Student: How does a helical binder grip a site where greasy and aromatic side chains lie among charged ones, covering the former without stranding the latter? The target is the endoribonuclease YbeY from a Chloroflexota bacterium.

Target sequence: MPVEIRVKGQFSSRVTRPRLRRIAAKTLRAENARALVTIYITDNAEIRALNRQFHATNAPTDVLAFPVRSQRRSETESPSAIAPRPHNGTPLRSVPNYELNLGDIVISYEQAREQAHATGWRIHDELELLVVHGLLHLLGYDDRTPRARARMWRRQAEILGKEIPK

Starting binder: SKTEKLVKINIKFEKKLGKILKENAGSDSSKIKYMRNLYNRIKKALKEFKKDPGDKDTIQQLRVVAILTKQVLED

Modelled complex:
């Protein structure tokens, strides 16, 4: 229920939504997150239009993550070594557990197909990877440094239960 | 401007979603729940835009939610 899978009509028959919903739920559980998220599978044209408006000159991309601003996580939320240690408090069990909008993940089916072909994976293996990748970005992971990338990729492999080529 | 067009589209979608949600007030379907979420996101983003029209995060939310709303309305 908290994970919404939307698929552009031309790809509807080629996407097995329960697989993507399952890996998304697994990712959220692994990260102790309870949040609303939309995963939208679309074409190259639509994702490039979003990418151009978000990043002026980025190359074609396979996945974009759009966090909801009202649920702001600090831009430094992922690095625990730099971030202040959280207070020792245990989560208050009597406090209502509000569902938060984590954000949206947009995936290009066409780019996923090309990448799956290049690596010898099936299309749904690649789609699952992109779902996990997008979710970890929404949860504060990044891949801007070799250390951050290694941490993120290790986590992706753990959640998928298999090694990721690279 | 592109921003004015984006705001107008979101106001239109807020109105369309509001009508659908009113007509389906008793429904617990996953599609109606999703539309309610989009509706609330549009309302919040439009309110935040009025307070700070230059906020790039708000403008990006208006873009994404408009695409998602268009998709669900055409489904």
């Amino acid at each position: 229920m908290p994970v919404e899978i939307r698929v552009k009509g031309q790809f509807s028959s080629r996407v097995t939504r329960p697989r993507l919903r399952r890996i998304a739920a697994k990712t959220l559980r692994a990260e102790n997150a309870r949040a609303l998220v939309t995963i939208y599978i679309t074409d190259n044209a639509e994702i490039r239009a979003l990418n151009r408006q978000f990043h002026a000159t980025n190359a074609p991309t396979d996945v974009l993550a759009f966090p909801v601003r009202s649920q702001r996580r600090s831009e430094t939320e992922s690095p625990s070594a730099i971030a202040p240690r959280p207070h020792n408090g245990t989560p208050l069990r009597s406090v209502p557990n509000y569902e938060l909008n984590l954000g949206d993940i947009v995936i290009s089916y066409e780019q996923a197909r090309e990448q799956a072909h290049a690596t010898g994976w099936r299309i749904h293996d690649e789609l699952e990877l992109l779902v996990v990748h997008g979710l970890l970005h929404l949860l504060g992971y990044d891949d801007r440094t070799p250390r951050a990338r290694a941490r993120m990729w290790r986590r992706q492999a753990e959640i998928l239960g298999k090694e990721i080529p690279k | 401007s592109k921003t004015e067009k984006l705001v107008k589209i979101n106001i239109k979608f807020e109105k369309k979603l509001g009508k659908i949600l009113k007509e389906n007030a008793g429904s617990d379907s996953s599609k109606i729940k999703y539309m309610r979420n989009l509706y609330n996101r549009i309302k919040k983003a439009l309110k935040e835009f009025k307070k700070d029209p230059g906020d790039k995060d708000t403008i990006q939310q208006l873009r994404v939610v408009a695409i998602l709303t268009k998709q669900v309305l055409e489904d």

Tutor: The binder presents its second and third helices to that mixed surface. Every structure and binding effect here is a computed prediction, not a measurement.

Student: The first trial makes D55A and D75H. In the binder's loops, Asp55 grazes target Arg69, while Asp75 forms a salt bridge with target Arg6.

Tutor: The modelled interaction gets weaker. Ala55 has no lasting contact, and His75 only brushes target Arg6 and Gly9. Losing the salt bridge is a plausible cause. The starting design remains the current lead.

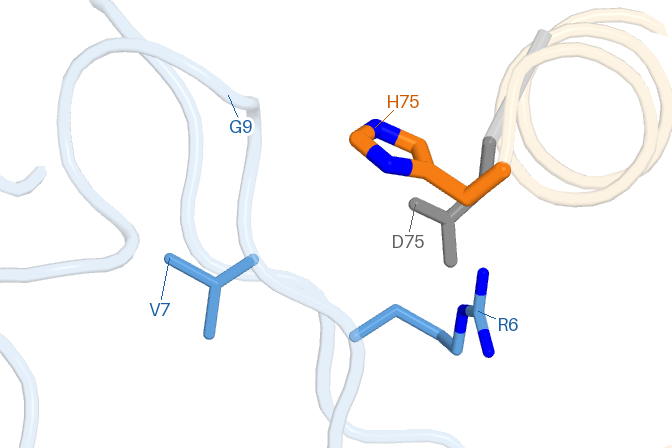
D75H near target Arg6, Val7 and Gly9, with the old side chain gray, the new one orange and target residues blue. In every panel, a dashed line is a polar contact in that particular model; only those that persist from model to model count as bonds in the text.

Student: What about L68R with D75S? Leu68, on the third helix, rests against target Thr38, Tyr40 and Asp104, and Asp75 pairs with Arg6.

Tutor: This is predicted to be very damaging, and no reliable placement emerges. Burying arginine's charge may be costly even beside an aspartate, and serine cannot form the salt bridge.

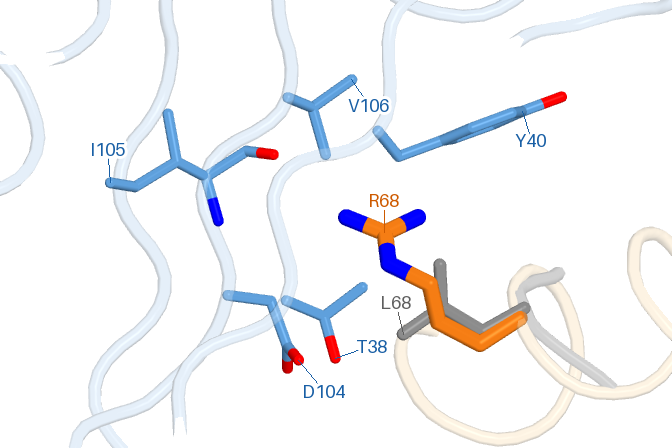
L68R overlaid on the earlier pose, near target Thr38, Tyr40 and Asp104.

Student: Next come Q60N and I67F, both on the third helix. Gln60 lies against target Phe54 and Phe66, and Ile67 against Tyr40 and Leu50.

Tutor: The calculation strongly disfavors them. Asn60 keeps only Phe54, while Phe67 meets target Glu46 and Leu50. The binder shifts, losing hydrogen bonds to target Asn101, Pro67 and Gln53. Shortening one side chain while enlarging another may spoil the fit.

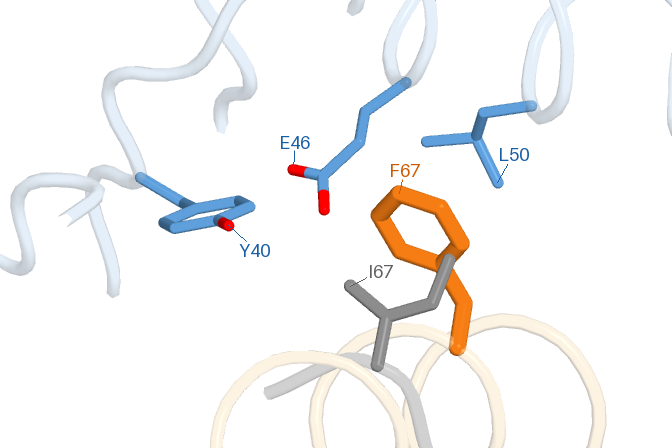
I67F beside target Tyr40, Glu46 and Leu50.

Student: And N37G with R41A, on the second helix? Asn37 hydrogen-bonds to target Asn101, and Arg41 forms a salt bridge with Asp104.

Tutor: A much weaker binder is expected, with no dependable pose. Both polar links are stripped away, and glycine may also loosen the helix.

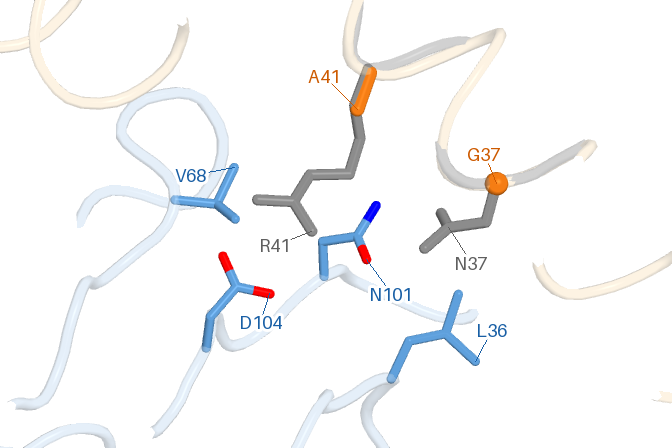
R41A and N37G overlaid on the earlier pose, near target Asn101 and Asp104.

Student: Take R63D and L68F. Arg63, on the third helix, touches and hydrogen-bonds to target Gln53; Leu68 covers Thr38, Tyr40 and Asp104.

Tutor: They are predicted to destabilize the complex greatly. Asp63 keeps the Gln53 bond and touches Phe54, and Phe68 contacts Tyr40 and Asp104. However, the binder moves, losing hydrogen bonds to target Pro67 and Arg6. Either substitution could be responsible.

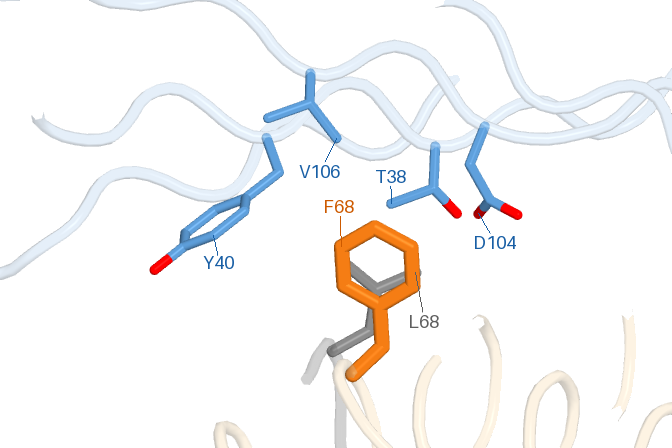
L68F near target Thr38, Tyr40 and Asp104.

Student: What of Y34V and Q61K? Tyr34, on the second helix, spans target Glu4, Arg6 and Thr38. Gln61, on the third, hydrogen-bonds to the backbone of target Pro67.

Tutor: The modelled interaction gets far weaker. Val34 reaches only Glu4, and Lys61 finds no steady partner. Losing both the ring's broad coverage and the backbone bond probably hurts.

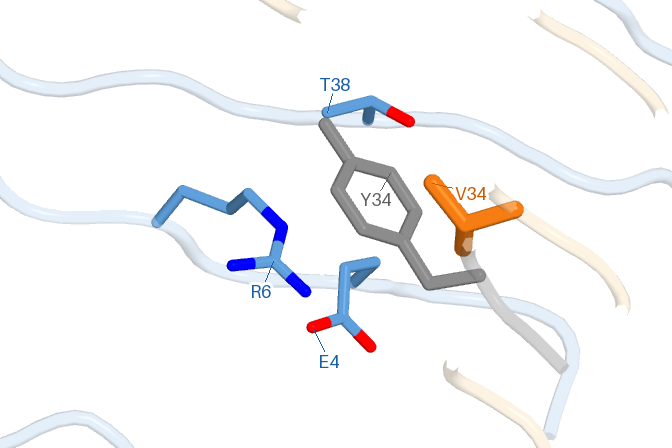
Y34V beside target Glu4, Arg6 and Thr38.

Student: Now E48L and V64M. Glu48, on the second helix, skims target Arg69, and Val64, on the third, sits against Phe66 and Asp104.

Tutor: The calculation favors this pair, which joins the current lead. Leu48 has no stable contact, but Met64 extends to target Leu50 and Val106 while keeping valine's partners. Flexible methionine probably fills the greasy space better, though its effect is not isolated.

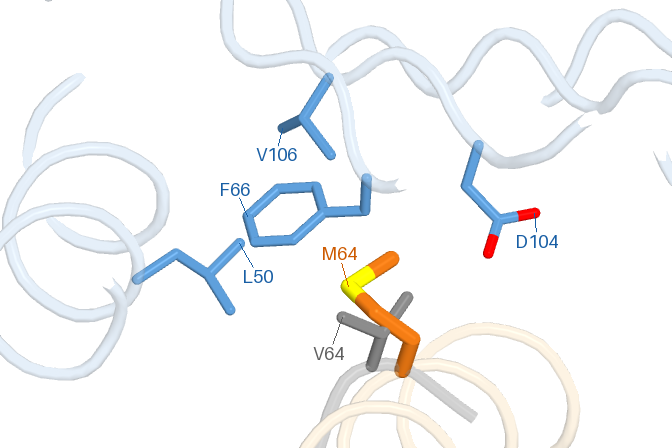
V64M among target Leu50, Phe66, Asp104 and Val106.

Student: Suppose that design takes R63E and L68F. Arg63 now touches target Leu50, Gln53 and Phe54, hydrogen-bonding to Gln53, while Leu68 meets Thr38 and Tyr40.

Tutor: The prediction is severely damaging, with no trustworthy pose. An acid may suit the Leu50 and Phe54 patch poorly, but both trials with an acid at binder position 63 also carry L68F, so the cause is open.

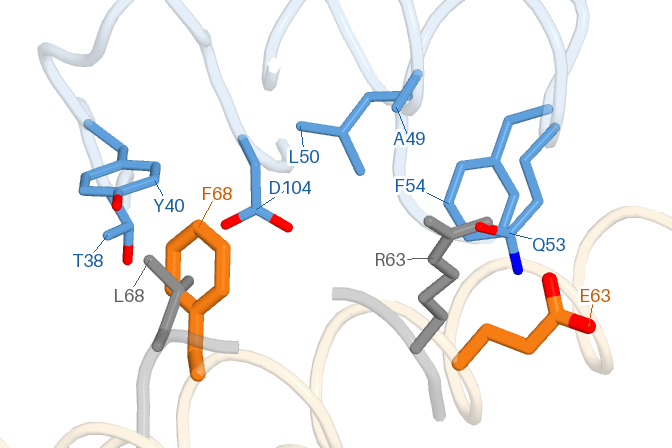
L68F and R63E near target Thr38, Tyr40, Leu50, Gln53 and Phe54.

Student: How about K44E and Q71Y? Lys44, on the second helix, has no steady partner. Gln71, on the third, lies against target Arg6 and Tyr40 and hydrogen-bonds to Arg6 and the Val7 backbone.

Tutor: Expect a much weaker binder. Glu44 touches the target's own Gln71, while binder Tyr71 merely grazes Lys8. The ring apparently cannot replace the amide's hydrogen bonds.

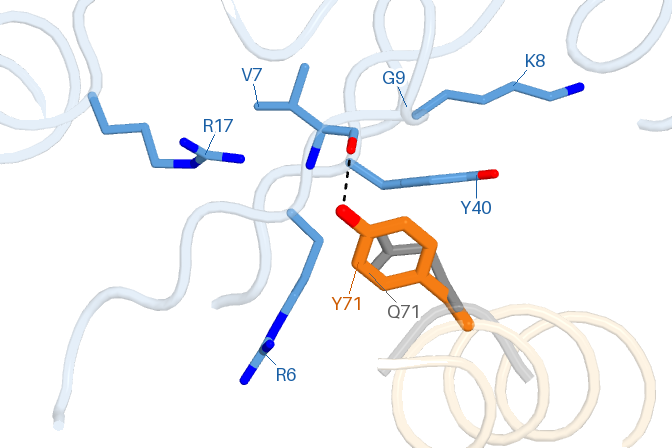
Q71Y near target Arg6, Val7, Lys8 and Tyr40.

Student: Then L68F with V72I. Leu68 contacts target Thr38 and Tyr40, and Val72, also on the third helix, leans on Arg6.

Tutor: This is predicted to stabilize the complex, and both enter the current lead. Phe68 covers Thr38, Tyr40 and Asp104, although Ile72 only brushes Arg6. Binder Gln71 gains a hydrogen bond to Tyr40, while Met64 loses Leu50. Phenylalanine evidently can fit, which points suspicion at the acids in the earlier L68F trials.

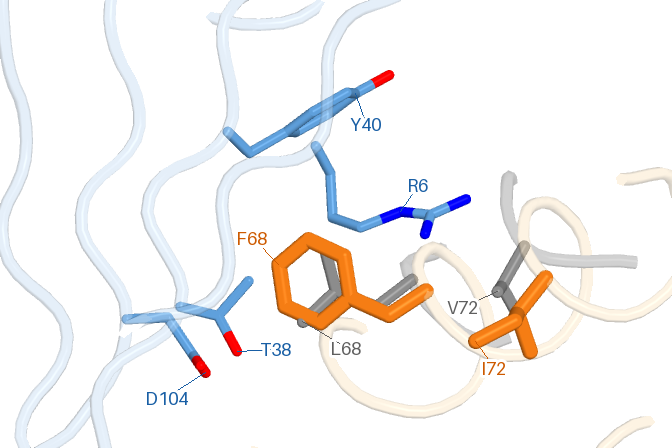
L68F and V72I beside target Arg6, Thr38, Tyr40 and Asp104.

Student: What follows from Q60F and F68S? Gln60 rests on target Phe54 and Phe66, and Phe68 has the contacts you just described.

Tutor: The calculation heavily disfavors them and yields no reliable pose. Serine probably leaves a gap over Thr38 and Tyr40, and the new ring may not fit.

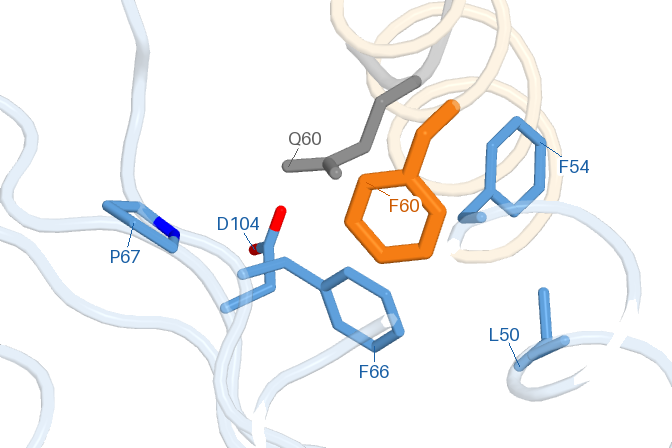
Q60F near target Phe54, Phe66 and Pro67.

Student: And K56F with Q60Y? Lys56, on the third helix, just reaches target Phe54, while Gln60 meets Phe54 and Phe66.

Tutor: The modelled interaction weakens sharply. Phe56 contacts Phe54, and Tyr60 keeps both phenylalanines and hydrogen-bonds to target Asp104. Yet binder Met64 loses Phe66 and Asp104 while regaining Leu50, and Ile67 loses Leu50. The added bulk may displace its neighbors.

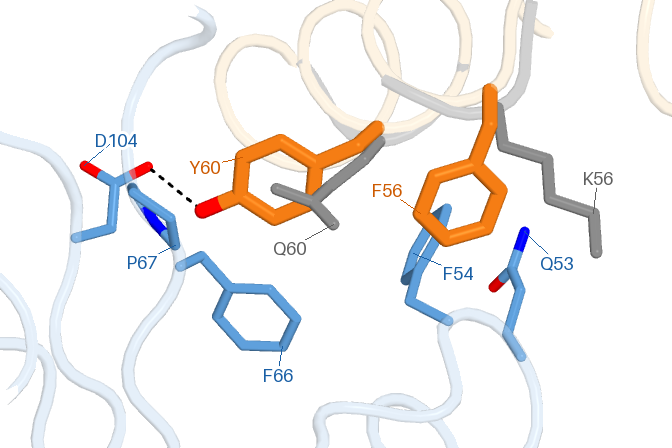
Q60Y and K56F near target Phe54, Phe66 and Asp104.

Student: Consider R41Y and M64W. Arg41 touches target Asn101 and pairs with Asp104; Met64 lies against Phe66 and Asp104.

Tutor: A large destabilization is predicted, with no dependable placement. Tyrosine gives up the salt bridge, and rigid tryptophan may be too big for methionine's space.

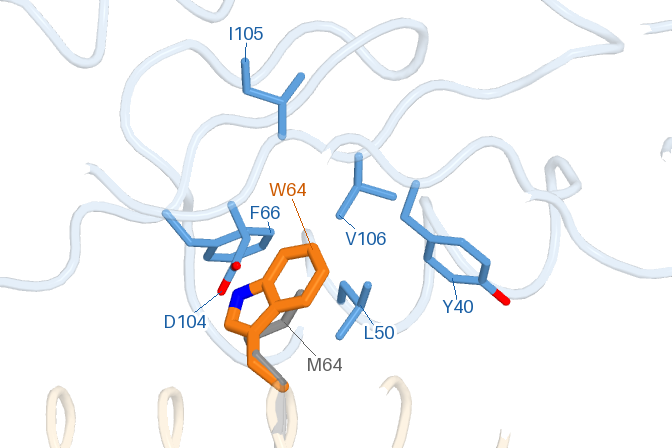
M64W overlaid on the earlier pose, near target Leu50, Phe66, Asp104 and Val106.

Student: What about Q60L and I72Y? Gln60 still contacts target Phe54 and Phe66, and Ile72 skims Arg6.

Tutor: This should be a far weaker binder, by the calculation. Leu60 keeps both phenylalanines, and Tyr72 meets target Glu4 and Arg6. Binder Arg41 slips off Asn101 and Ile67 off Leu50, but the contacts do not really explain so large a drop.

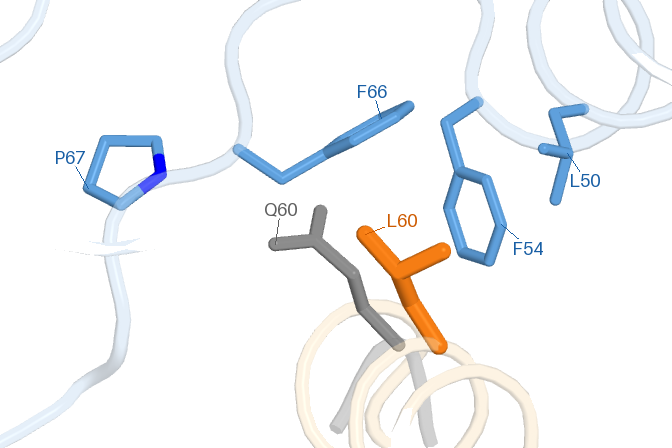
Q60L near target Leu50, Phe54 and Phe66.

Student: Now R63Y and Q71N. Arg63 at this point touches only target Phe54, and Gln71 lies against and hydrogen-bonds to Arg6 and Tyr40.

Tutor: These are predicted to be advantageous, and the current lead takes both. Tyr63 covers target Leu50 and Phe54. Asn71 gives up Tyr40 but hydrogen-bonds to Arg6 and the Val7 backbone, and binder Lys44 gains a bond to the backbone of target Ser70. A ring plausibly suits the greasy patch, while the shorter amide preserves polar pairing.

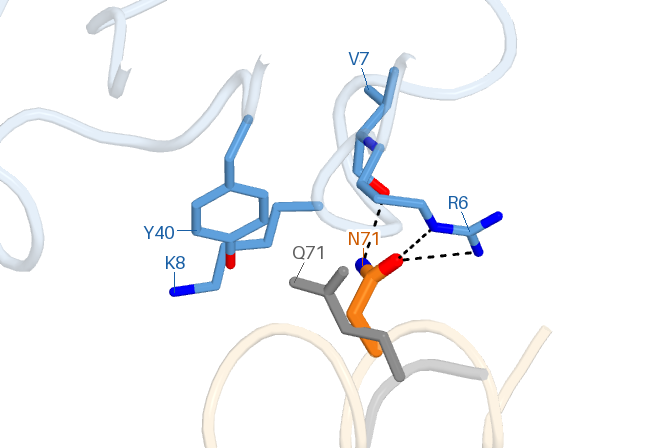
Q71N beside target Arg6, Val7 and Tyr40.

Student: And Y63R with F68D? Tyr63 covers target Leu50 and Phe54; Phe68 covers Thr38, Tyr40 and Asp104.

Tutor: The modelled interaction gets much weaker, with no credible pose. Earlier leads accommodate Arg63, so suspicion falls mainly on Asp68, which would put negative charge beside target Asp104.

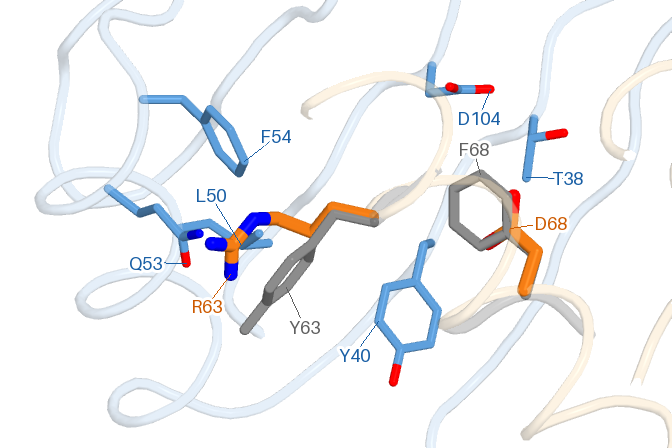
F68D and Y63R overlaid on the earlier pose, near target Tyr40, Leu50, Phe54 and Asp104.

Student: Which design comes out best overall?

Tutor: The one carrying E48L, R63Y, V64M, L68F, Q71N and V72I. It is expected to be a much stronger binder than the start, and its interface is modelled confidently.

Final binder: SKTEKLVKINIKFEKKLGKILKENAGSDSSKIKYMRNLYNRIKKALKLFKKDPGDKDTIQQLYMVAIFTKNILED

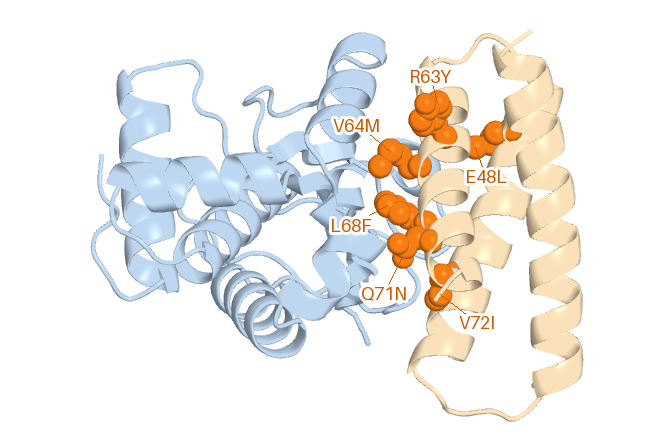
The final complex, with the target pale blue, the binder pale orange and side chains differing from the start as orange spheres.

Student: So what does this target want?

Tutor: The predictions favor a nonpolar face on the binder's third helix: Tyr63 over target Leu50 and Phe54, flexible Met64 against Phe66, Ile67 against Tyr40 and Leu50, and Phe68 over Thr38 and Tyr40. Around it, they favor binder Arg41 and Asp75 pairing with target Asp104 and Arg6, and Tyr34 spanning Glu4, Arg6 and Thr38. Binder amides at 37, 61 and 71 supply hydrogen bonds, and Gln60 stays, since every variant replacing it fares much worse.

The calculations disfavor designs with acids at binder position 63, charged or small polar residues at 68, large rings at 64, 67, 71 or 72, or broken salt bridges. Because every trial pairs two substitutions, each single-position preference remains an inference.